# Nanobody variants against the phosphocarrier protein HPr

The target is the bacterial phosphocarrier protein HPr.

Target sequence: MTSRTADVMIVNKRGLHARAAAKFVGVARGFEAQLRVTRDGECADGRSIMDLLMLGAGPGISLTLTAEGADAPALVGALKALVESGFDEGE

Starting nanobody, numbered sequentially along the chain: EVQLVESGGGLVQPGRSLTLSCAASGFSISGKIVGWYRQAPGKQRELVAAIVDDVPMYADSVKGRFTISRDNAKNSIYLQMNSLRPEDTALYYCAIAADLDITGFSEEKFDYWGQGTQVTVSS

This is the structural model for those sequences.
């Protein structure tokens, strides 16, 4: 079982709002690994829009991505790219 | 004038299925957040399912049994309910939020609501 962990920072103006969370979950649906997202000890299911929104992550907030499964490295890489791009928002 | 009209409710036995429909008029559902809520007697209204940016989400109590979908061409929202249980008995509402930047799914985030359709699951 492969595991991968990465820290990422929220950079878009609106933070981890409903559309950003949907994009995050949408990317994760293309992979099979288990995915957890942690902020300051609070853990969210990375495949749940509701859980992600409850983290309350605004600009400048750091999150830890933890994935477990054969495709964990690819999943974390794709999510890191998405988060660092500001969820493809032009602001 | 914006209207949401639910249909498809009824009395069914446990283990059976129902499909709820919500026809929207007066605006396009395309690009909006769409959802289904339910309210059992004496309880607060709770989210059942929603679609955000074409990604569905579900309350834990219905995950694996219910499926939300929408048909933008028919301006309609659907809820397929399988393996119904007595605890699914409630008045079911469709709801729409025009603001895509919402940070939660509490009732006040949704701009438009239907009148509700009753689902009763009983022997």
């Amino acid at each position: 079982m492969t595991s991968r962990t990465a820290d990422v920072m929220i950079v878009n103006k609106r933070g981890l709002h409903a559309r950003a969370a949907a994009k995050f979950v949408g990317v994760a649906r293309g992979f099979e690994a288990q995915l957890r997202v942690t902020r300051d000890g609070e853990c969210a299911d990375g495949r749940s829009i509701m859980d992600l929104l409850m983290l309350g992550a605004g600009p400048g907030i750091s999150l830890t991505l933890t994935a477990e499964g054969a495709d964990a490295p690819a999943l974390v890489g794709a999510l890191k790219a998405l988060v660092e791009s500001g969820f493809d928002e032009g602001e | 004038e914006v209207q949401l009209v639910e249909s498809g409710g009824g009395l069914v036995q446990p283990g059976r299925s129902l499909t709820l429909s919500c026809a929207a008029s007066g605006f396009s559902i395309s690009g909006k957040i769409v959802g289904w809520y339910r309210q059992a007697p004496g309880k607060q209204r709770e989210l059942v399912a929603a679609i955000v940016d074409d990604v569905p989400m579900y309350a834990d109590s219905v995950k694996g049994r219910f499926t939300i979908s929408r048909d933008n061409a028919k301006n309609s929202i659907y809820l397929q309910m399988n393996s119904l249980r007595p605890e699914d008995t409630a008045l079911y509402y469709c709801a729409i939020a025009a603001d895509l930047d919402i940070t939660g799914f509490s009732e006040e985030k949704f701009d438009y609501w239907g009148q509700g359709t009753q689902v009763t699951v009983s022997s």

Every structure and every verdict on binding here comes from prediction, not measurement.

## The CDR loops and the target's arginines

Step 1. Should L100→D be made in the binder's CDR3, recognition of the target is predicted to continue unaltered. L100 rests against target R19. The aspartate keeps that contact and forms salt bridges with target R14 and R19, while binder G31, V52 and D53 also gain interactions with R19. However, binder D101 loses its own salt bridge to R14, so gains and losses may cancel. The starting design remains the parent sequence, the best so far, on which each variant is built.

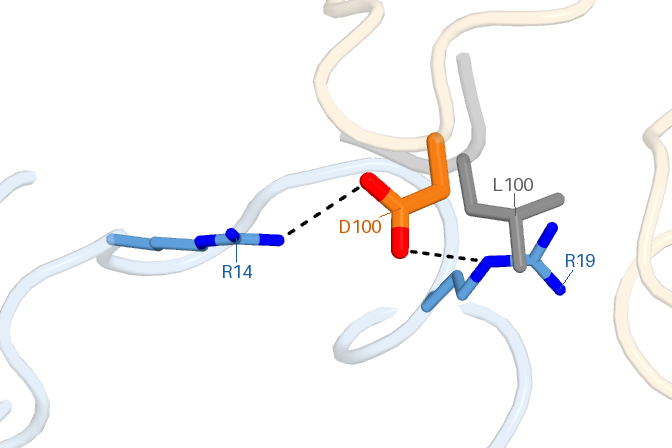
L100→D beside target R14 and R19, with the old side chain gray, the new one orange and target residues blue. Dashes in these pictures mark polar contacts in a single prediction; the text counts only contacts that most of the models share.

Step 2. The likely effect of P56→Y in CDR2 is that binding gets weaker. The proline only grazes target R29, and the tyrosine variant cannot be placed reliably on the target. So small a starting contact does not explain the loss, though a bulky ring may fit poorly here. The change is dropped.

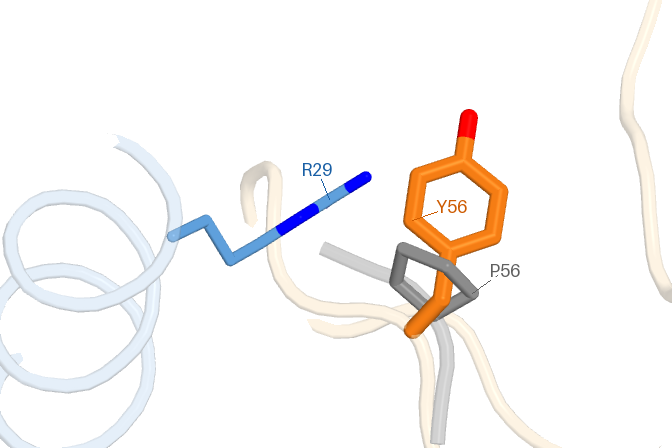
P56→Y laid onto the parent's pose, with target R29.

Step 3. The sequence containing I33→E in CDR1 is predicted to bind more loosely. I33 lies at the edge of contact with target A18, and the variant has no dependable pose. One possible reason is that a carboxylate is costly to place beside a nonpolar alanine. I33 stays.

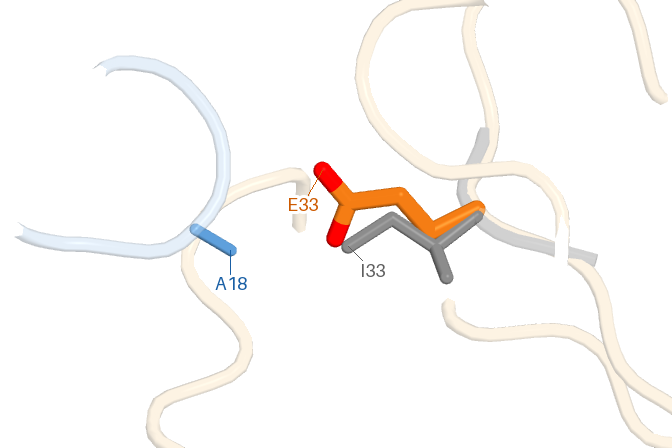
I33→E laid onto the parent's pose, with target A18.

Step 4. D54→E in CDR2 leaves the binder's modelled hold on the target as it is in the parent sequence. D54 has no consistent partner, and the longer glutamate just brushes target R29. The extra reach apparently adds nothing useful, and D54 is retained.

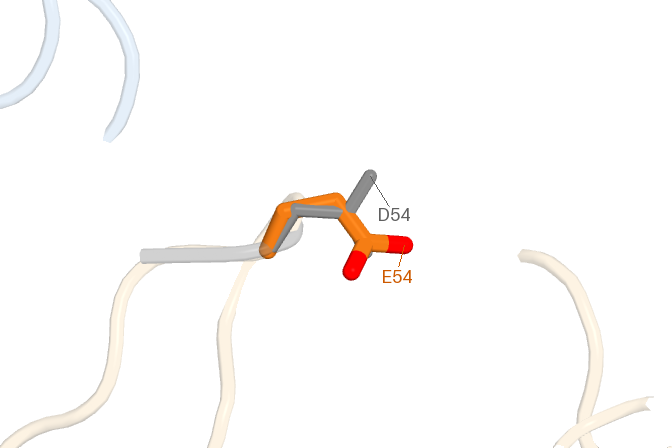
D54→E, with no target residue near enough to be drawn.

Step 5. All told, the variant with D101→Y and F105→H, both in CDR3, is expected to bind more weakly. In the parent sequence, D101 lies against target R14, forms a salt bridge with it and hydrogen-bonds to target H17. F105 covers the hydrophobic target residues I49 and L53. No trustworthy pose emerges for the variant, and this step alone cannot assign the loss to either change. The pair is set aside.

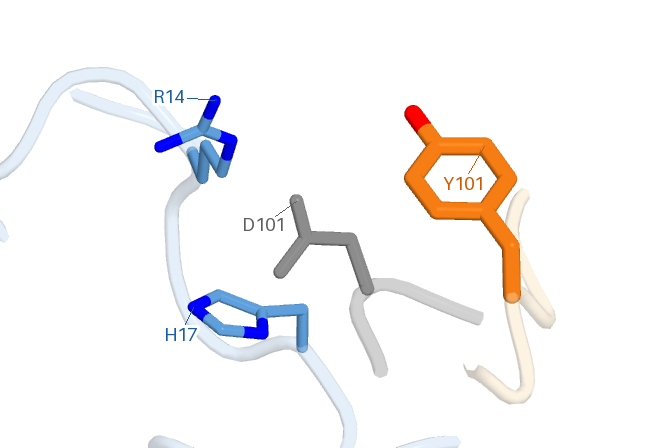
D101→Y from this variant, laid onto the parent's pose, with target R14 and H17.

Step 6. With G31→D in CDR1 and V52→L in CDR2 present, the binder's hold is predicted to loosen. G31 skims target R19, while V52 sits against target A18 and A22 on a helix face. The variant's placement is uncertain. Leucine may be too large for the close approach these alanines allow, or position 31 may need glycine's backbone freedom. Neither change is kept.

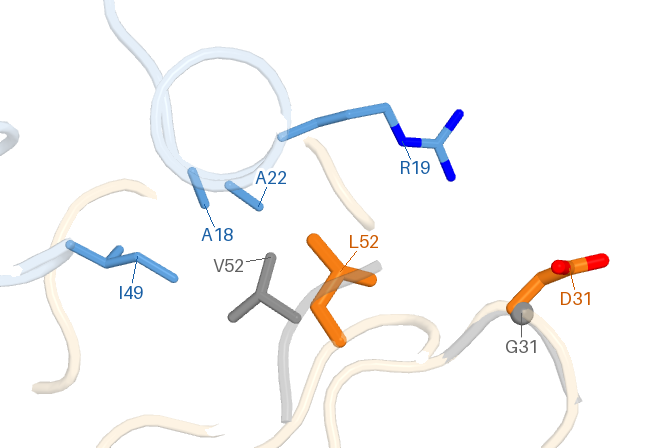
V52→L and G31→D laid onto the parent's pose, with target A18, R19, A22 and I49.

## Around target H17 and the hydrophobic patch

Step 7. Should D101→Y be made alone, predicted recognition of the target improves greatly. The tyrosine gives up the salt bridge to target R14 and the hydrogen bond to H17, and lies against both residues instead. Elsewhere, binder D53 gains a salt bridge to target R19, and binder L100 gains a main-chain hydrogen bond with the backbone of R19.

An aromatic ring offers a broad surface to arginine and histidine side chains, which plausibly seats the loop better than the short aspartate does. The result also points to F105→H as the harmful change in step 5, probably because histidine is too polar for target I49 and L53. The D101→Y variant becomes the parent sequence.

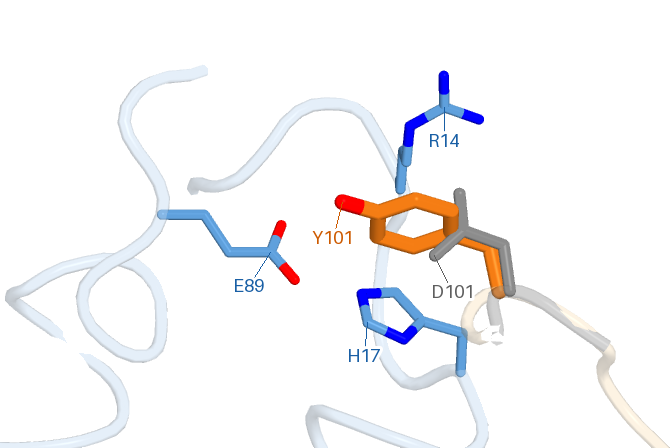
D101→Y with target R14, H17 and E89.

Step 8. The likely effect of V55→M in CDR2 together with F105→P in CDR3 is that binding gets much weaker. In the current parent, V55 contacts target A22, V25 and I49, and F105 contacts I49 and L53, so both changes disturb the same hydrophobic patch. The variant finds no reliable pose. Proline removes the aromatic surface and constrains the backbone, and methionine may be too long for its site, but their shares cannot be separated. Both are discarded.

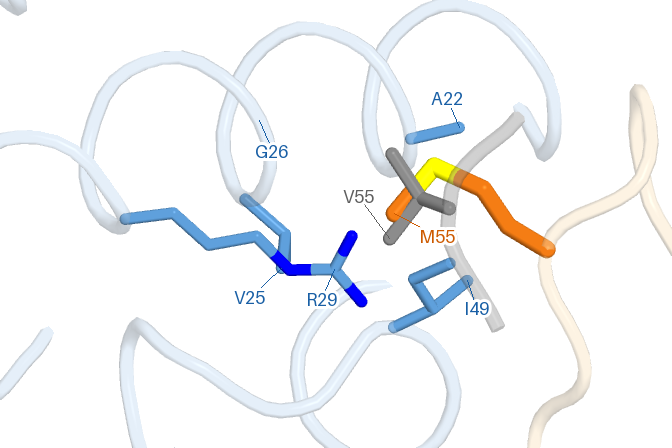
V55→M with target A22, V25, G26, R29 and I49.

Step 9. The sequence containing T103→P in CDR3 is predicted to bind with about the same tightness. The threonine leans on target H17, whereas the proline makes only a glancing contact with target L53. The threonine's contact thus seems to contribute little, perhaps because binder Y101 also covers H17. The parent sequence stands.

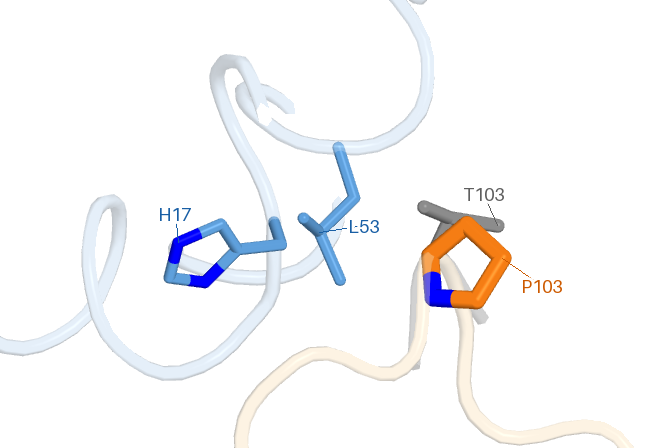
T103→P with target H17 and L53.

## The target's helix face and the loop before it

Step 10. V55→I and P56→D, both in CDR2, leave the modelled hold tighter than that of the parent sequence. Isoleucine keeps valine's contacts with target A22, V25 and I49 and extends along the helix to G26 and R29. Where the proline hardly reaches R29, D56 forms a salt bridge and a backbone hydrogen bond with it. Either the wider packing or the charge pairing could account for the gain on this evidence. Both changes enter the parent sequence.

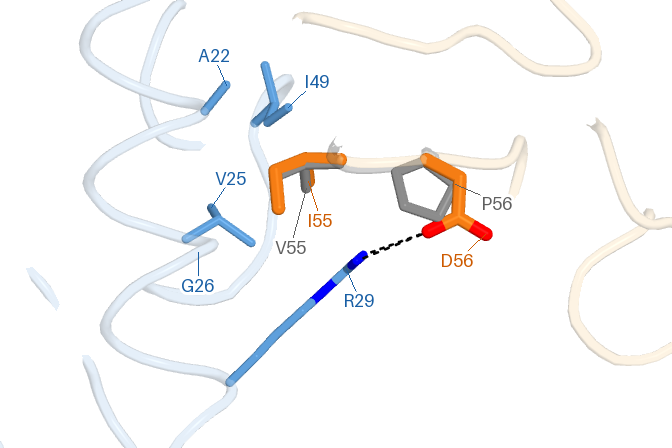
V55→I and P56→D with target A22, V25, G26, R29 and I49.

Step 11. All told, the Y101→I variant is computed to bind far more weakly. Isoleucine still touches target R14 and H17, so the identity of the partners does not explain the drop. Shape may matter: a short side chain that branches next to the backbone could cover these residues less well than tyrosine, or strain CDR3. Y101 stays.

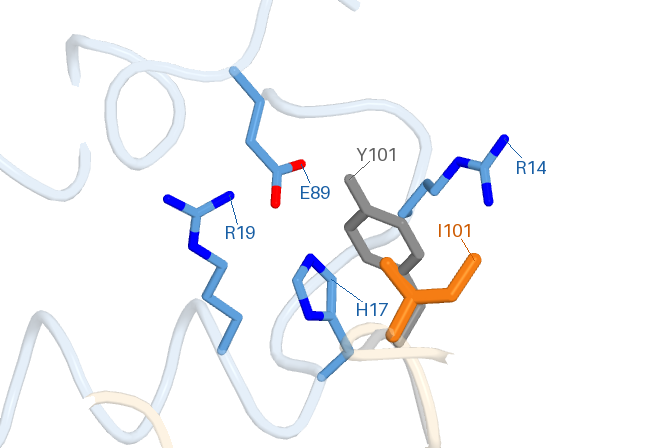
Y101→I with target R14, H17, R19 and E89.

Step 12. Provided V52→I and D56→P are present in CDR2, the binder's hold is expected to loosen. V52 now contacts target A18, A22 and I49, and isoleucine loses A18. Restoring the proline removes the salt bridge and backbone hydrogen bond to target R29, leaving only a faint touch. That loss is a plausible cause, although the larger residue at 52 may contribute. Neither change is adopted.

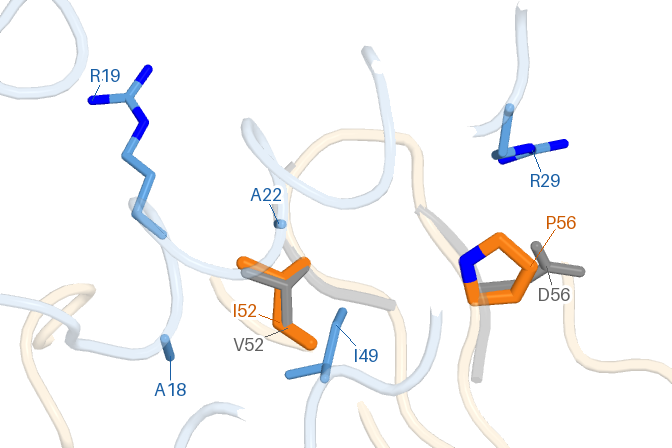
V52→I and D56→P with target A18, R19, A22, R29 and I49.

Step 13. Should I55→V be made, recognition is predicted to continue much as before. Valine withdraws from target G26 and R29 but still meets A22, V25 and I49. This separates the changes of step 10: with D56 in place, isoleucine's extra reach is dispensable, so P56→D probably supplies most of that gain. Valine brings no advantage, and the parent sequence keeps I55.

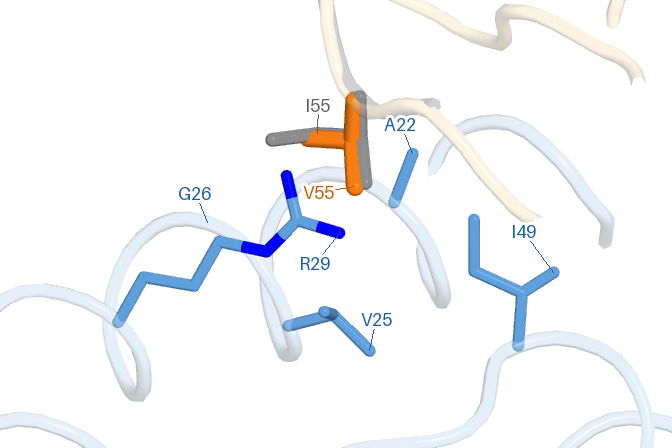
I55→V with target A22, V25, G26, R29 and I49.

Step 14. The likely effect of L100→Q with Y101→M in CDR3 is that binding gets neither stronger nor weaker. Like leucine, glutamine lies along target R19 and holds the hydrogen bond between their backbones. Methionine takes over tyrosine's contacts with target R14 and H17.

Unless the changes offset each other, position 101 does not require an aromatic ring. Tyrosine and methionine both offer a long, largely nonpolar side chain without a branch at the beta carbon, a combination that aspartate and isoleucine lack. The parent sequence is unchanged.

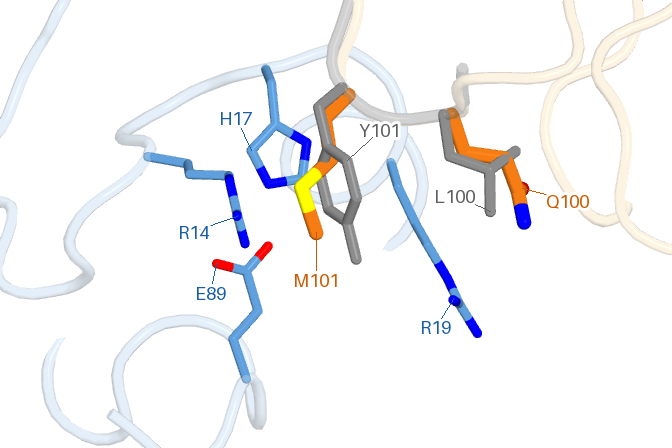
Y101→M and L100→Q with target R14, H17, R19 and E89.

Step 15. The sequence containing D53→T in CDR2 is modelled as binding about as tightly as the parent. The salt bridge to target R19 disappears, and threonine only brushes R19 and A22. A salt bridge can be worth little once the cost of stripping water from its charges is paid, which may be the case here. D53 is retained.

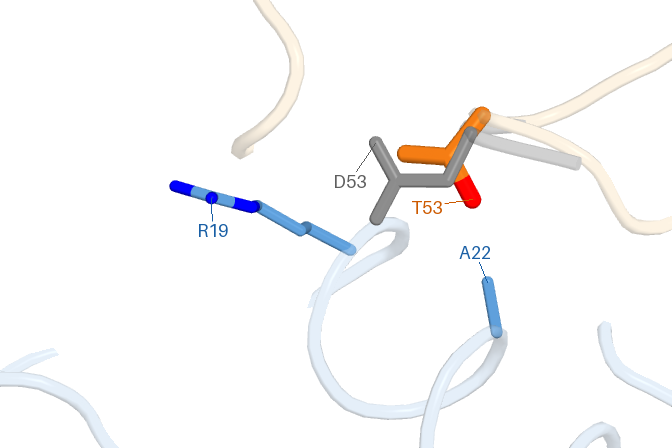
D53→T with target R19 and A22.

## Around target S48, R29 and R19

Step 16. M57→D in CDR2 leaves the predicted hold on the target tighter than in the parent sequence. Methionine rests on target I49 and M50. Aspartate stays against both, adds contact and a hydrogen bond with target S48, and hydrogen-bonds to the backbone of I49 and M50. Binder framework residue L47 also regains the contact with M50 seen in the starting design.

Target I49 and M50 lie at the start of a helix, where backbone NH groups lack partners within the helix. A short carboxylate suits such a site, and capping it probably explains why a charged residue outperforms a hydrophobic one beside nonpolar side chains. M57→D joins the parent sequence.

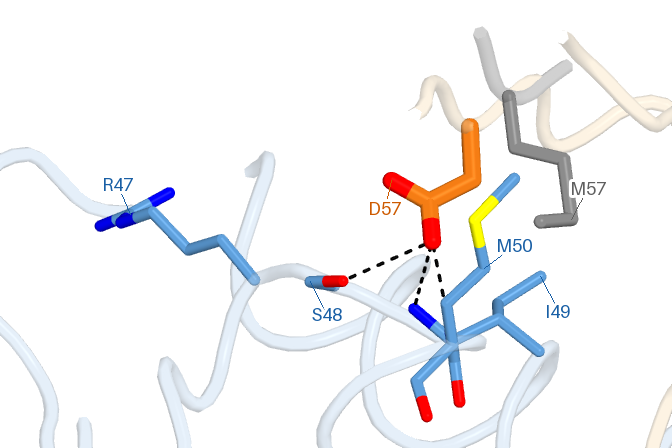
M57→D with target R47, S48, I49 and M50.

Step 17. All told, the D54→E variant of this parent is predicted to bind no differently. Aspartate and glutamate each come only marginally into contact with target R29, which already pairs with binder D56. As in step 4, the position appears peripheral, and D54 stays.

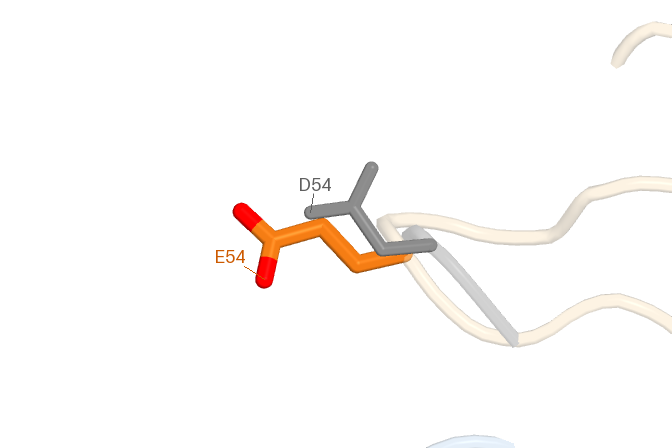
D54→E, with no target residue close enough to appear.

Step 18. Provided L100→Q is the only change, the binder's grip is expected to hold steady. Glutamine preserves the packing and main-chain hydrogen bond with target R19 and adds a further hydrogen bond to it, without evident benefit. Together with steps 1 and 14, this suggests that the side chain at 100 matters little among those tried. It also makes it less likely that glutamine masks a cost of Y101→M in step 14. L100 is kept.

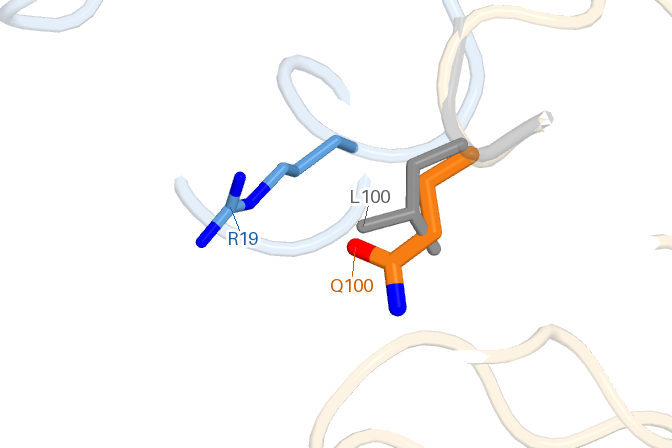
L100→Q with target R19.

## The whole interface

The best design overall is the parent sequence established in step 16. It carries V55→I, P56→D, M57→D and D101→Y, has a confidently modelled interface, and is predicted to bind far better than the start.

Final sequence: EVQLVESGGGLVQPGRSLTLSCAASGFSISGKIVGWYRQAPGKQRELVAAIVDDIDDYADSVKGRFTISRDNAKNSIYLQMNSLRPEDTALYYCAIAADLYITGFSEEKFDYWGQGTQVTVSS

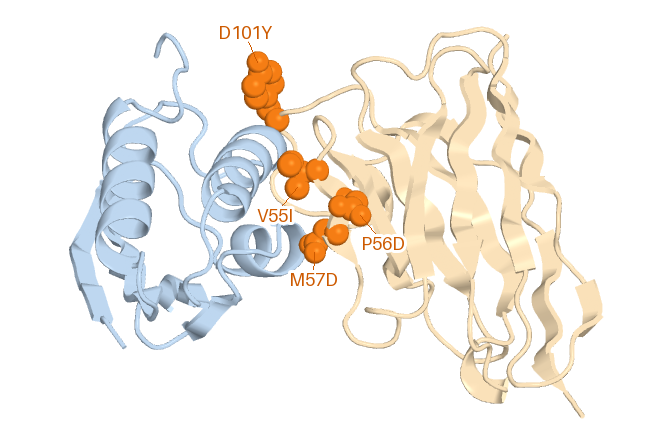
The final complex, with the target pale blue, the binder pale orange and the side chains that differ from the start as orange spheres.

In CDR3, the predictions favor a long, largely nonpolar side chain at 101 against target R14 and H17. Tyrosine gives the largest gain, and methionine appears able to stand in for it. They also favor keeping phenylalanine at 105, where it covers target I49, M50 and L53 in the final model. Binder L100 and I102 fasten the loop through backbone hydrogen bonds to target R19 and A18, respectively.

In CDR2, they favor compact hydrophobic residues followed by well-placed acids. Valine at 52 fits against target A18, A22 and I49, and either valine or isoleucine at 55 covers A22, V25 and I49. Aspartate at 56 pairs with target R29, and aspartate at 57 meets S48 and the backbone at the start of the adjoining helix. Binder positions 53, 54, 100 and 103 tolerate the substitutions tried, and extra polar contacts from 100 to target R19 bring no predicted gain.

The predictions disfavor aspartate or isoleucine at 101, histidine at 105, tyrosine at 56 and glutamate at 33. Proline at 105, methionine at 55, aspartate at 31 and larger residues at 52 also warrant caution, although each appears only alongside another change.